Mutating a minibinder against a TlpA family reductase

The target was a TlpA family protein disulfide reductase from Acidobacteriota.

Target sequence: MKLLASALLASSLLLTACERNVKPGQIGGVAPDFTVTDSDHSAKLSNFRGKVVVLNFWASWCGPCVAEMPSLQALQEQMPNIQVLAVSTDGDGDAYKRFLDKHRILFLTVRDAQQKSNALYGSYRFPETYIIDRKGVIRRKMIGPQEWTNPEMIDYLSKL

Starting binder sequence: RIKILLDGKKELTPEEFLDELKEIIEEYNLDSEILEFVEEFFEDGEPGESEYFQFPDGRRYFIKIE

Backbone model:
């Protein structure tokens, strides 16, 4: 009776603890997989296994999102072996496309007007960026704009 | 002073925004950490700091400490 009760409690607690302690989008967890598709691109996060992924949630109305984009583009150009994946929450597809053209955005960005991907990560403060290693594990979560070509950042990304 | 704009045009008081945020958190089952962050930002934010939110129903908020 004691052994059976202890085993059941331990098994139940372990399962419950594992599930309760694993929140989507947490550092050390596997990045939640998703597919985003717009009129120009389709991207599935898990297709980038083997590369470090810089997953960036943004919107064109967000000033600091816009402010970091030159360095985010320069990062992708300097490090072609990593993958910038930007996901826009813009509801206006025409405004989004005009923004990309005006700012000559060349890195991979896909519009997710339904906000399915950022909801999966609980990301509602913009810009928000996840650094995902080659095995799909979240290594960093950053809120707010970054200087992406900072030597410390480049060094960090190169060692993942 | 805290400046709050809904959808780039409607100005809200901090109290009005907090009421809307609580409703959004409940309706969409969001993490309550957002509310804690906002309360701390209102209390401890420095002039010039700003935050940009967009929630599941598409409402977007710009918040700036002035």
């Amino acid at each position: 009776m004691k052994l059976l009760a202890s085993a059941l409690l331990a098994s139940s607690l372990l399962l419950t603890a594992c599930e309760r302690n694993v929140k989507p989008g947490q550092i050390g967890g596997v990045a939640p997989d998703f597919t985003v598709t717009d009129s120009d691109h389709s991207a599935k996060l898990s297709n980038f296994r083997g590369k470090v992924v810089v997953l960036n949630f943004w919107a064109s109305w967000c000033g600091p999102c816009v402010a970091e984009m030159p360095s985010l583009q320069a990062l992708q150009e300097q490090m072609p072996n990593i993958q910038v994946l930007a996901v826009s929450t813009d509801g206006d597809g025409d405004a989004y496309k005009r923004f990309l053209d005006k700012h000559r955005i060349l890195f991979l960005t896909v519009r997710d007007a339904q906000q399915k991907s950022n909801a999966l990560y609980g990301s509602y403060r913009f810009p928000e960026t996840y650094i995902i290693d080659r095995k799909g594990v979240i290594r960093r979560k950053m809120i707010g704009p970054q200087e992406w070509t900072n030597p410390e950042m480049i060094d960090y990304l190169s060692k993942l | 002073r805290i400046k709050i704009l809904l959808d780039g045009k409607k100005e809200l008081t901090p109290e009005e925004f907090l009421d809307e945020l609580k409703e959004i958190i409940e309706e969409y089952n969001l993490d309550s950490e957002i509310l804690e962050f906002v309360e701390e930002f209102f209390e401890d934010g420095e002039p010039g700091e700003s935050e940009y939110f967009q929630f599941p129903d598409g409402r977007r908020y710009f918040i700036k400490i002035e």

All structures and binding changes described here were predicted by a computational model, not measured.

1. The starting binder was the first reference, and it received F37D/P56W. Its helix residue F37 lay against target R125, and its loop residue P56 against target Y124. For binding, the pair was predicted to be strongly unfavorable. D37 formed a salt bridge with R125, while W56 left Y124 for target A119 and G122. The salt bridge apparently could not offset the altered packing, though either mutation could have been responsible.

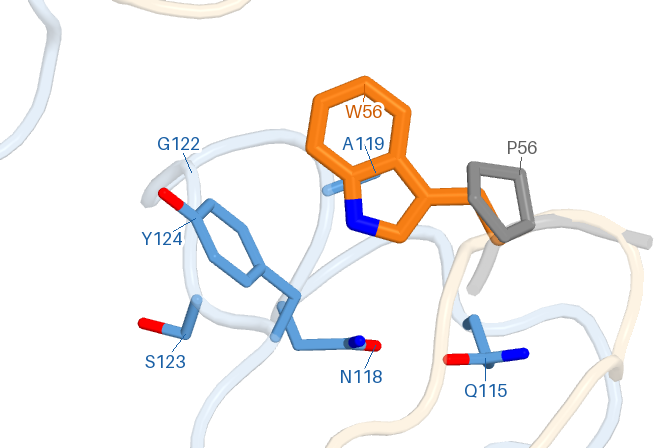
P56W near target A119, G122 and Y124, with the old side chain gray, the new one orange and target residues blue. Dashes in these pictures mark polar contacts in a single prediction; a bond that most other predictions lack is treated as absent in the text.

2. F55Y added a hydroxyl to a ring on binder strand 3 that touched target Y124. Of the two designs, the reference was by far the better predicted binder. Y55 kept its backbone hydrogen bond to target Q115 but lost the Y124 contact, suggesting that a polar tip fitted poorly there.

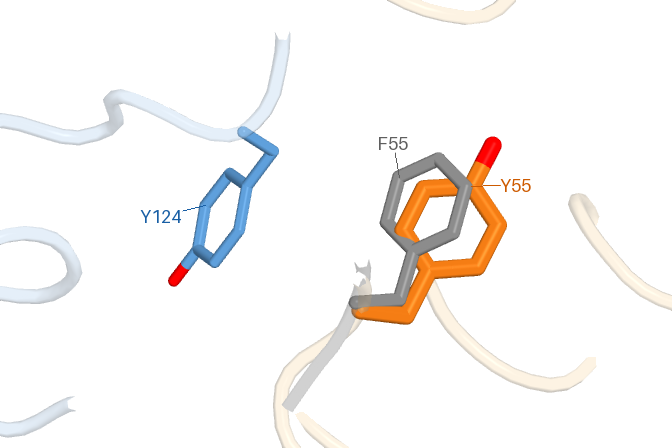
F55Y beside target Y124.

3. E51K/F53M changed two strand 3 residues that met target R125, E51 through a salt bridge and F53 through packing. Under these mutations, modelled binding was much worse. M53 still touched R125, but K51 found no stable partner, and binder Q54 lost its hydrogen bond to the target T89 backbone. Placing a positive charge near arginine was a likely cause.

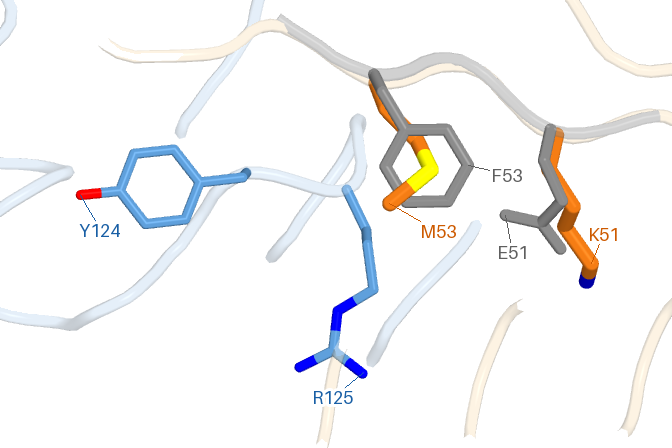
E51K/F53M with target Y124 and R125.

4. E51A removed the binder carboxylate that paired with target R125. After this mutation, the binder showed a large loss in predicted affinity. A51 only grazed target Y124 and R125, and binder Q54 lost its packing with target F126. This single change pointed to the salt bridge as an important anchor.

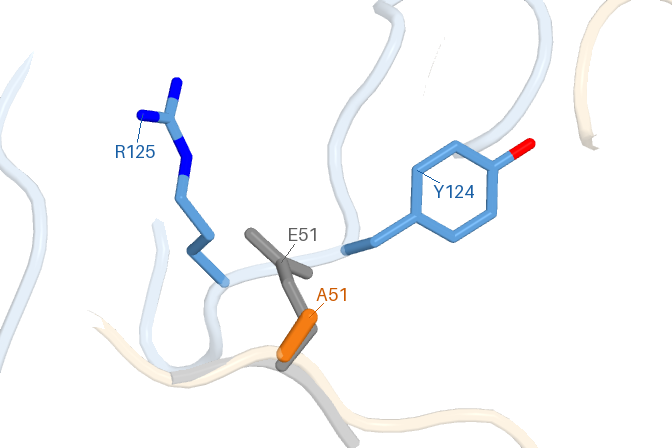
E51A near target Y124 and R125, with the old binder laid onto the new pose.

5. E51Q replaced the same partner of target R125 with a neutral amide of similar shape. Computed affinity decreased relative to the reference. Q51 made only glancing contact with R125. The loss was smaller than with alanine, so length or polarity may have helped, but neither seemed to replace the charge.

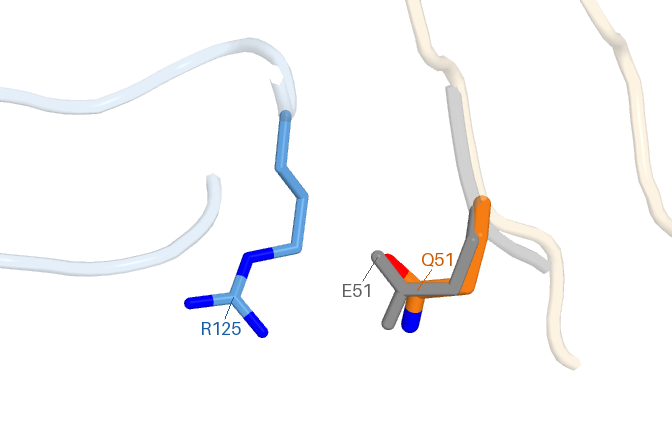
E51Q beside target R125.

6. E51F/R60K altered the salt bridge to target R125 and a strand 4 arginine resting on target W61. The predicted effect was highly unfavorable. F51 lay against R125 and K60 still met W61, but hydrogen bonds from binder Q54 to the target T89 backbone and from the binder F55 backbone to target Q115 disappeared. New packing, including binder F62 against target P64, seemed a poor exchange for the polar contacts.

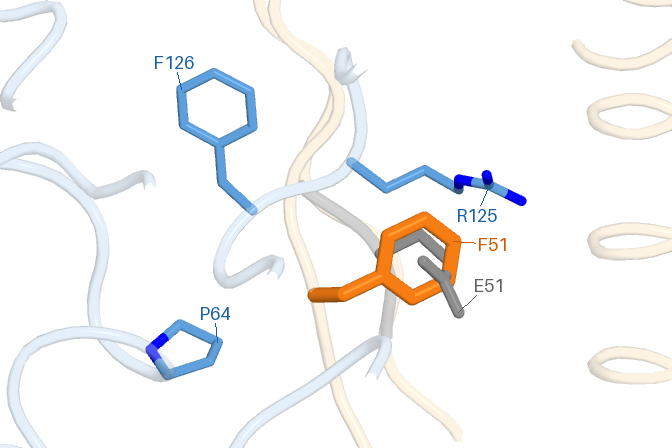
E51F with target P64, R125 and F126.

7. L30A shortened a binder loop residue that leaned on target Y124. Between variant and reference, the prediction heavily favored the reference. The variant could not be placed reliably on the target, so its contacts were unknown. A methyl group may have been too small to cover the tyrosine ring.

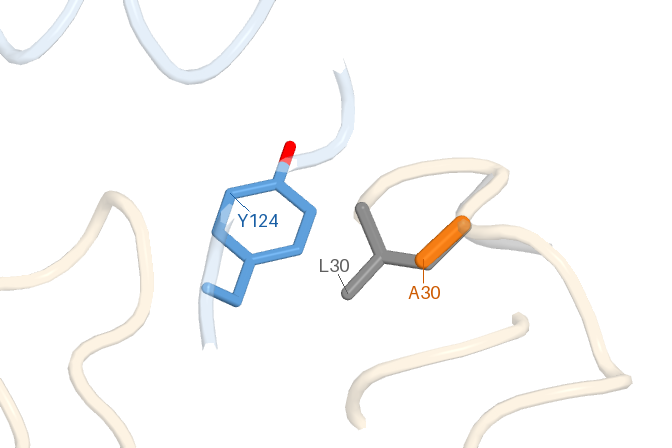
L30A beside target Y124.

8. F53Y/Q54R changed neighbors on strand 3. F53 touched target R125, while the Q54 side chain hydrogen-bonded to target W61 and T89 and its backbone paired with that of target Y124. With both mutations, binding was predicted to be far worse. No dependable bound arrangement emerged to explain why, although losing the glutamine's hydrogen bonds was a plausible contributor.

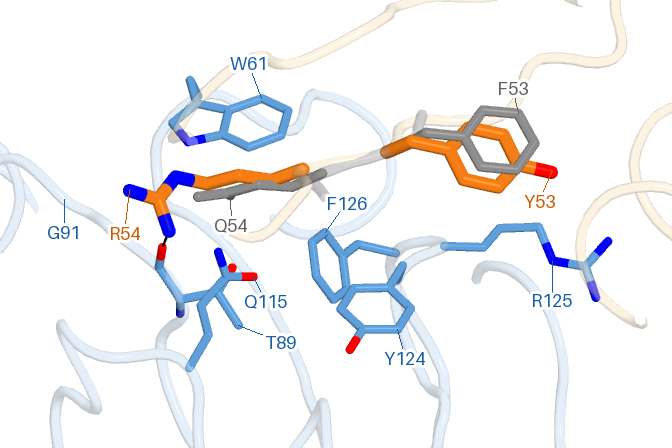
F53Y/Q54R among target W61, T89, Q115, Y124 and R125.

9. P56L replaced the binder loop proline that sat against target Y124. The variant was expected to lose much affinity relative to the reference. L56 kept Y124 and also reached target Q115 and A119, so the contacts did not explain the loss. Proline restricts the backbone and may have held the loop in a useful shape.

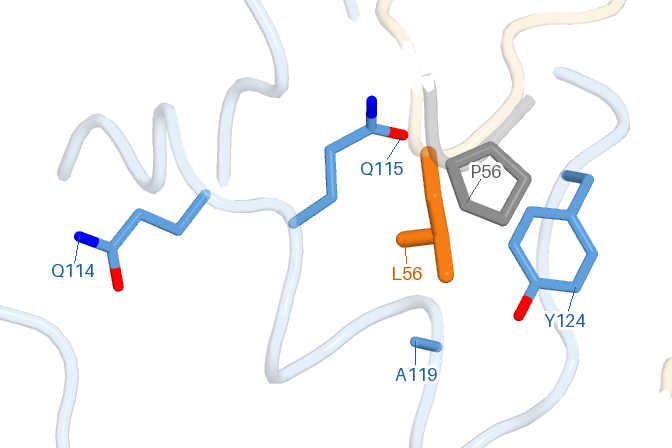
P56L near target Q115, A119 and Y124.

10. L30I exchanged the loop leucine on target Y124 for its isomer. Predicted affinity increased, and this variant became the reference. I30 touched the same tyrosine and gained no new partner. Unlike alanine, isoleucine preserved the hydrophobic bulk, and branching closer to the backbone may have improved the fit or steadied the loop.

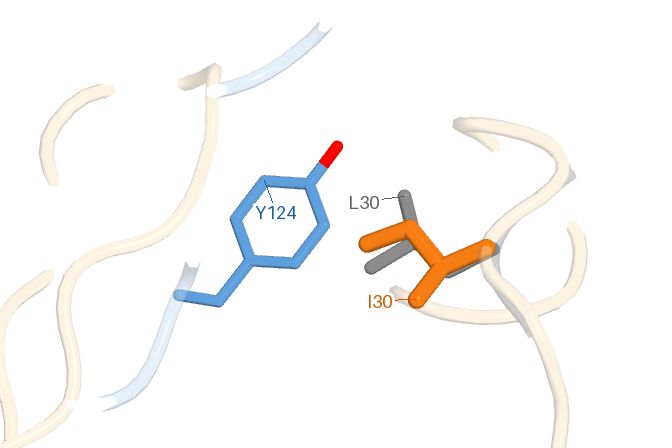
L30I beside target Y124.

11. Q54E/P56R, made with L30I in place, put charges where Q54 hydrogen-bonded to target W61 and T89 and where P56 met target Y124. The combination was computed to be very unfavorable. The binder's position on the target was uncertain. Glutamate lacks glutamine's hydrogen bond donor and arginine lacks proline's rigidity, so either could have contributed.

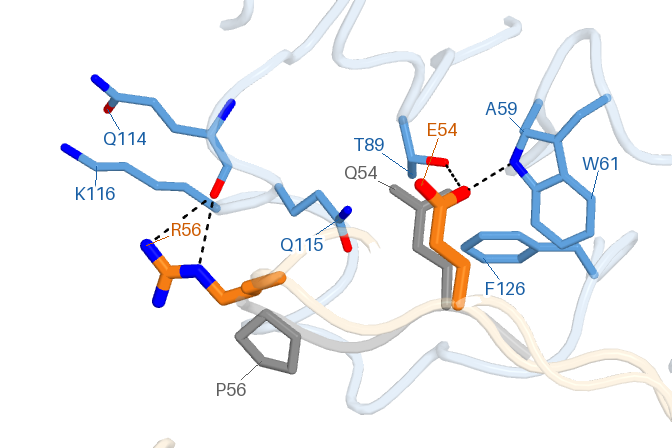
Q54E/P56R among target W61, T89, Q115 and F126.

12. Y52M/G58A changed a strand 3 tyrosine nestled against target W61, C62 and P64, and a strand 4 glycine that skimmed target Q115. Of the two designs, the reference was the much stronger predicted binder. M52 kept those neighbors and the backbone hydrogen bond to target F126, and A58 remained peripheral, but binder Q54 now touched W61 without hydrogen-bonding to it. The aromatic ring, the glycine's flexibility or both may have mattered.

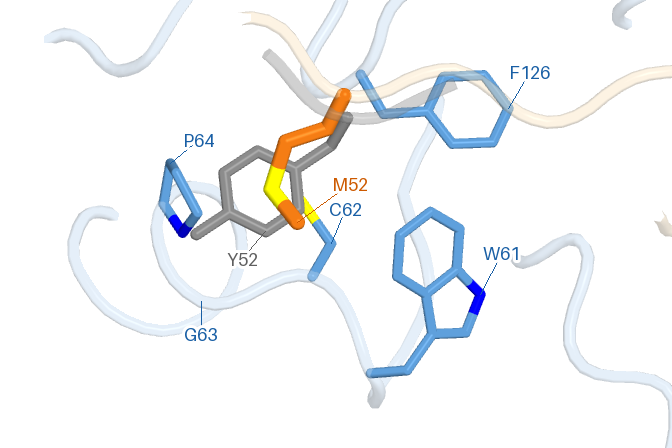
Y52M with target W61, C62, P64 and F126.

13. D31Y replaced a binder loop aspartate that formed a salt bridge with target K23. Under D31Y, modelled binding was worse. Y31 lay along the lysine, while binder I34 gained contact with target Y124 and binder Q54 packed against target W61. The added packing apparently did not repay the lost charge pair.

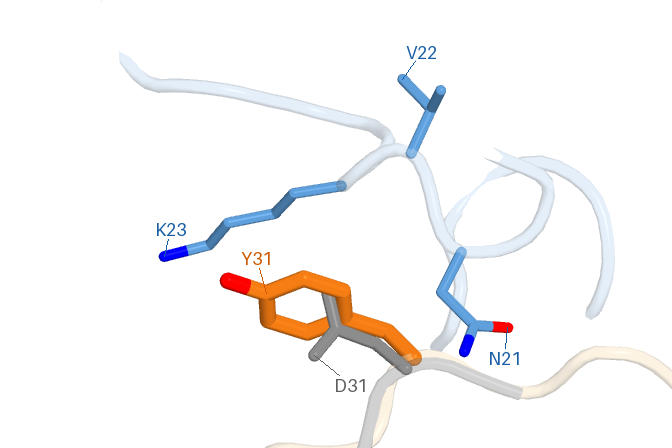
D31Y near target N21, V22 and K23.

14. Q54L removed the binder amide that hydrogen-bonded to target W61 and T89. After this mutation, predicted affinity fell far below that of the reference. L54 fitted among target W61, T89, Q115 and F126 and kept the backbone pairing with target Y124, but the side-chain hydrogen bonds were gone. Filling this pocket seemed insufficient without satisfying its polar groups.

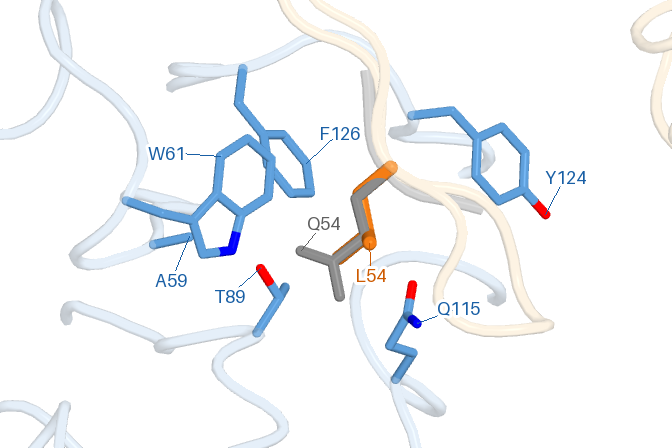
Q54L among target W61, T89, Q115 and F126.

15. Q54R/F55L changed that same glutamine and the phenylalanine resting on target Y124. Computed affinity decreased sharply. R54 hydrogen-bonded to the backbones of target T89 and A113, but not to the W61 and T89 side chains. L55 kept its backbone bond to target Q115 and lost Y124. Either loss could have outweighed the new bonding.

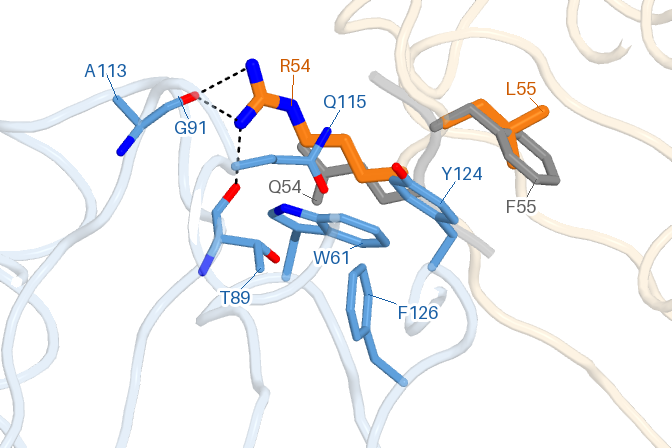
Q54R/F55L with target W61, T89, A113, Q115 and Y124.

16. F53L/E66Q changed the ring lying against target R125 and the binder's terminal glutamate, which had no lasting target contact. Binding was predicted to benefit, and the variant became the reference. L53 only brushed target W61, Y124 and R125, and Q66 remained unengaged, but binder I34 now packed against R125. The smaller leucine may have let the helix settle closer, though neither mutation was tested alone.

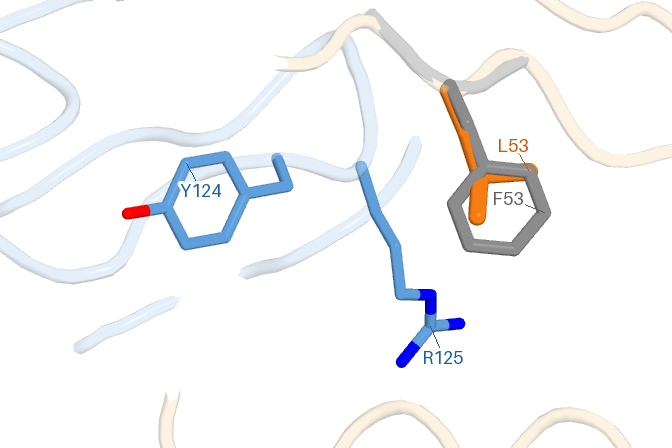
F53L beside target Y124 and R125.

The best design overall carried L30I/F53L/E66Q and was predicted to bind better than the start, with a confidently modelled interface.

Final binder sequence: RIKILLDGKKELTPEEFLDELKEIIEEYNIDSEILEFVEEFFEDGEPGESEYLQFPDGRRYFIKIQ

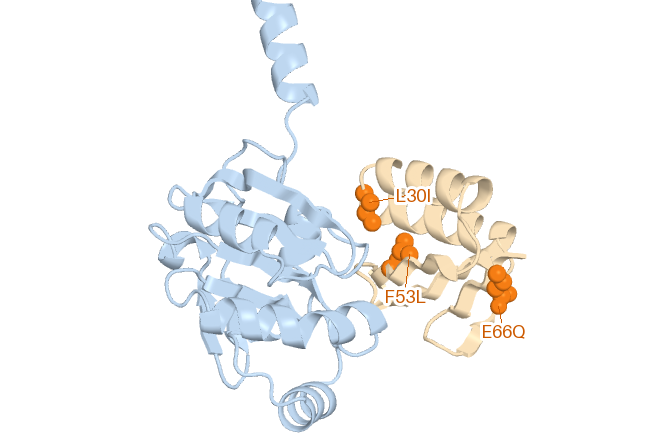
The final complex, with the target pale blue, the binder pale orange and side chains that differ from the start as orange spheres.

For this target, the predictions favored a binder strand whose backbone paired with target F126 and Y124 through positions 52 and 54. They favored glutamine at 54, whose amide could bond to both target W61 and T89, and acidic residues at 51 and 31, facing target R125 and K23. Around target Y124, they preferred isoleucine at 30, phenylalanine at 55 and proline at 56.

The best design also kept Y52 and R60 against target W61, and placed hydrophobic I34 and F37 against target R125 with leucine nearby at 53. These preferences were less certain, because no single mutation tested them.

The predictions argued against removing either salt bridge, trading the Q54 amide for hydrophobic bulk, shrinking position 30, adding a hydroxyl at 55 or replacing the loop proline. Extra contacts often accompanied weaker predicted binding, whereas the gains came from conservative changes that left the hydrogen bonds and charge pairs intact.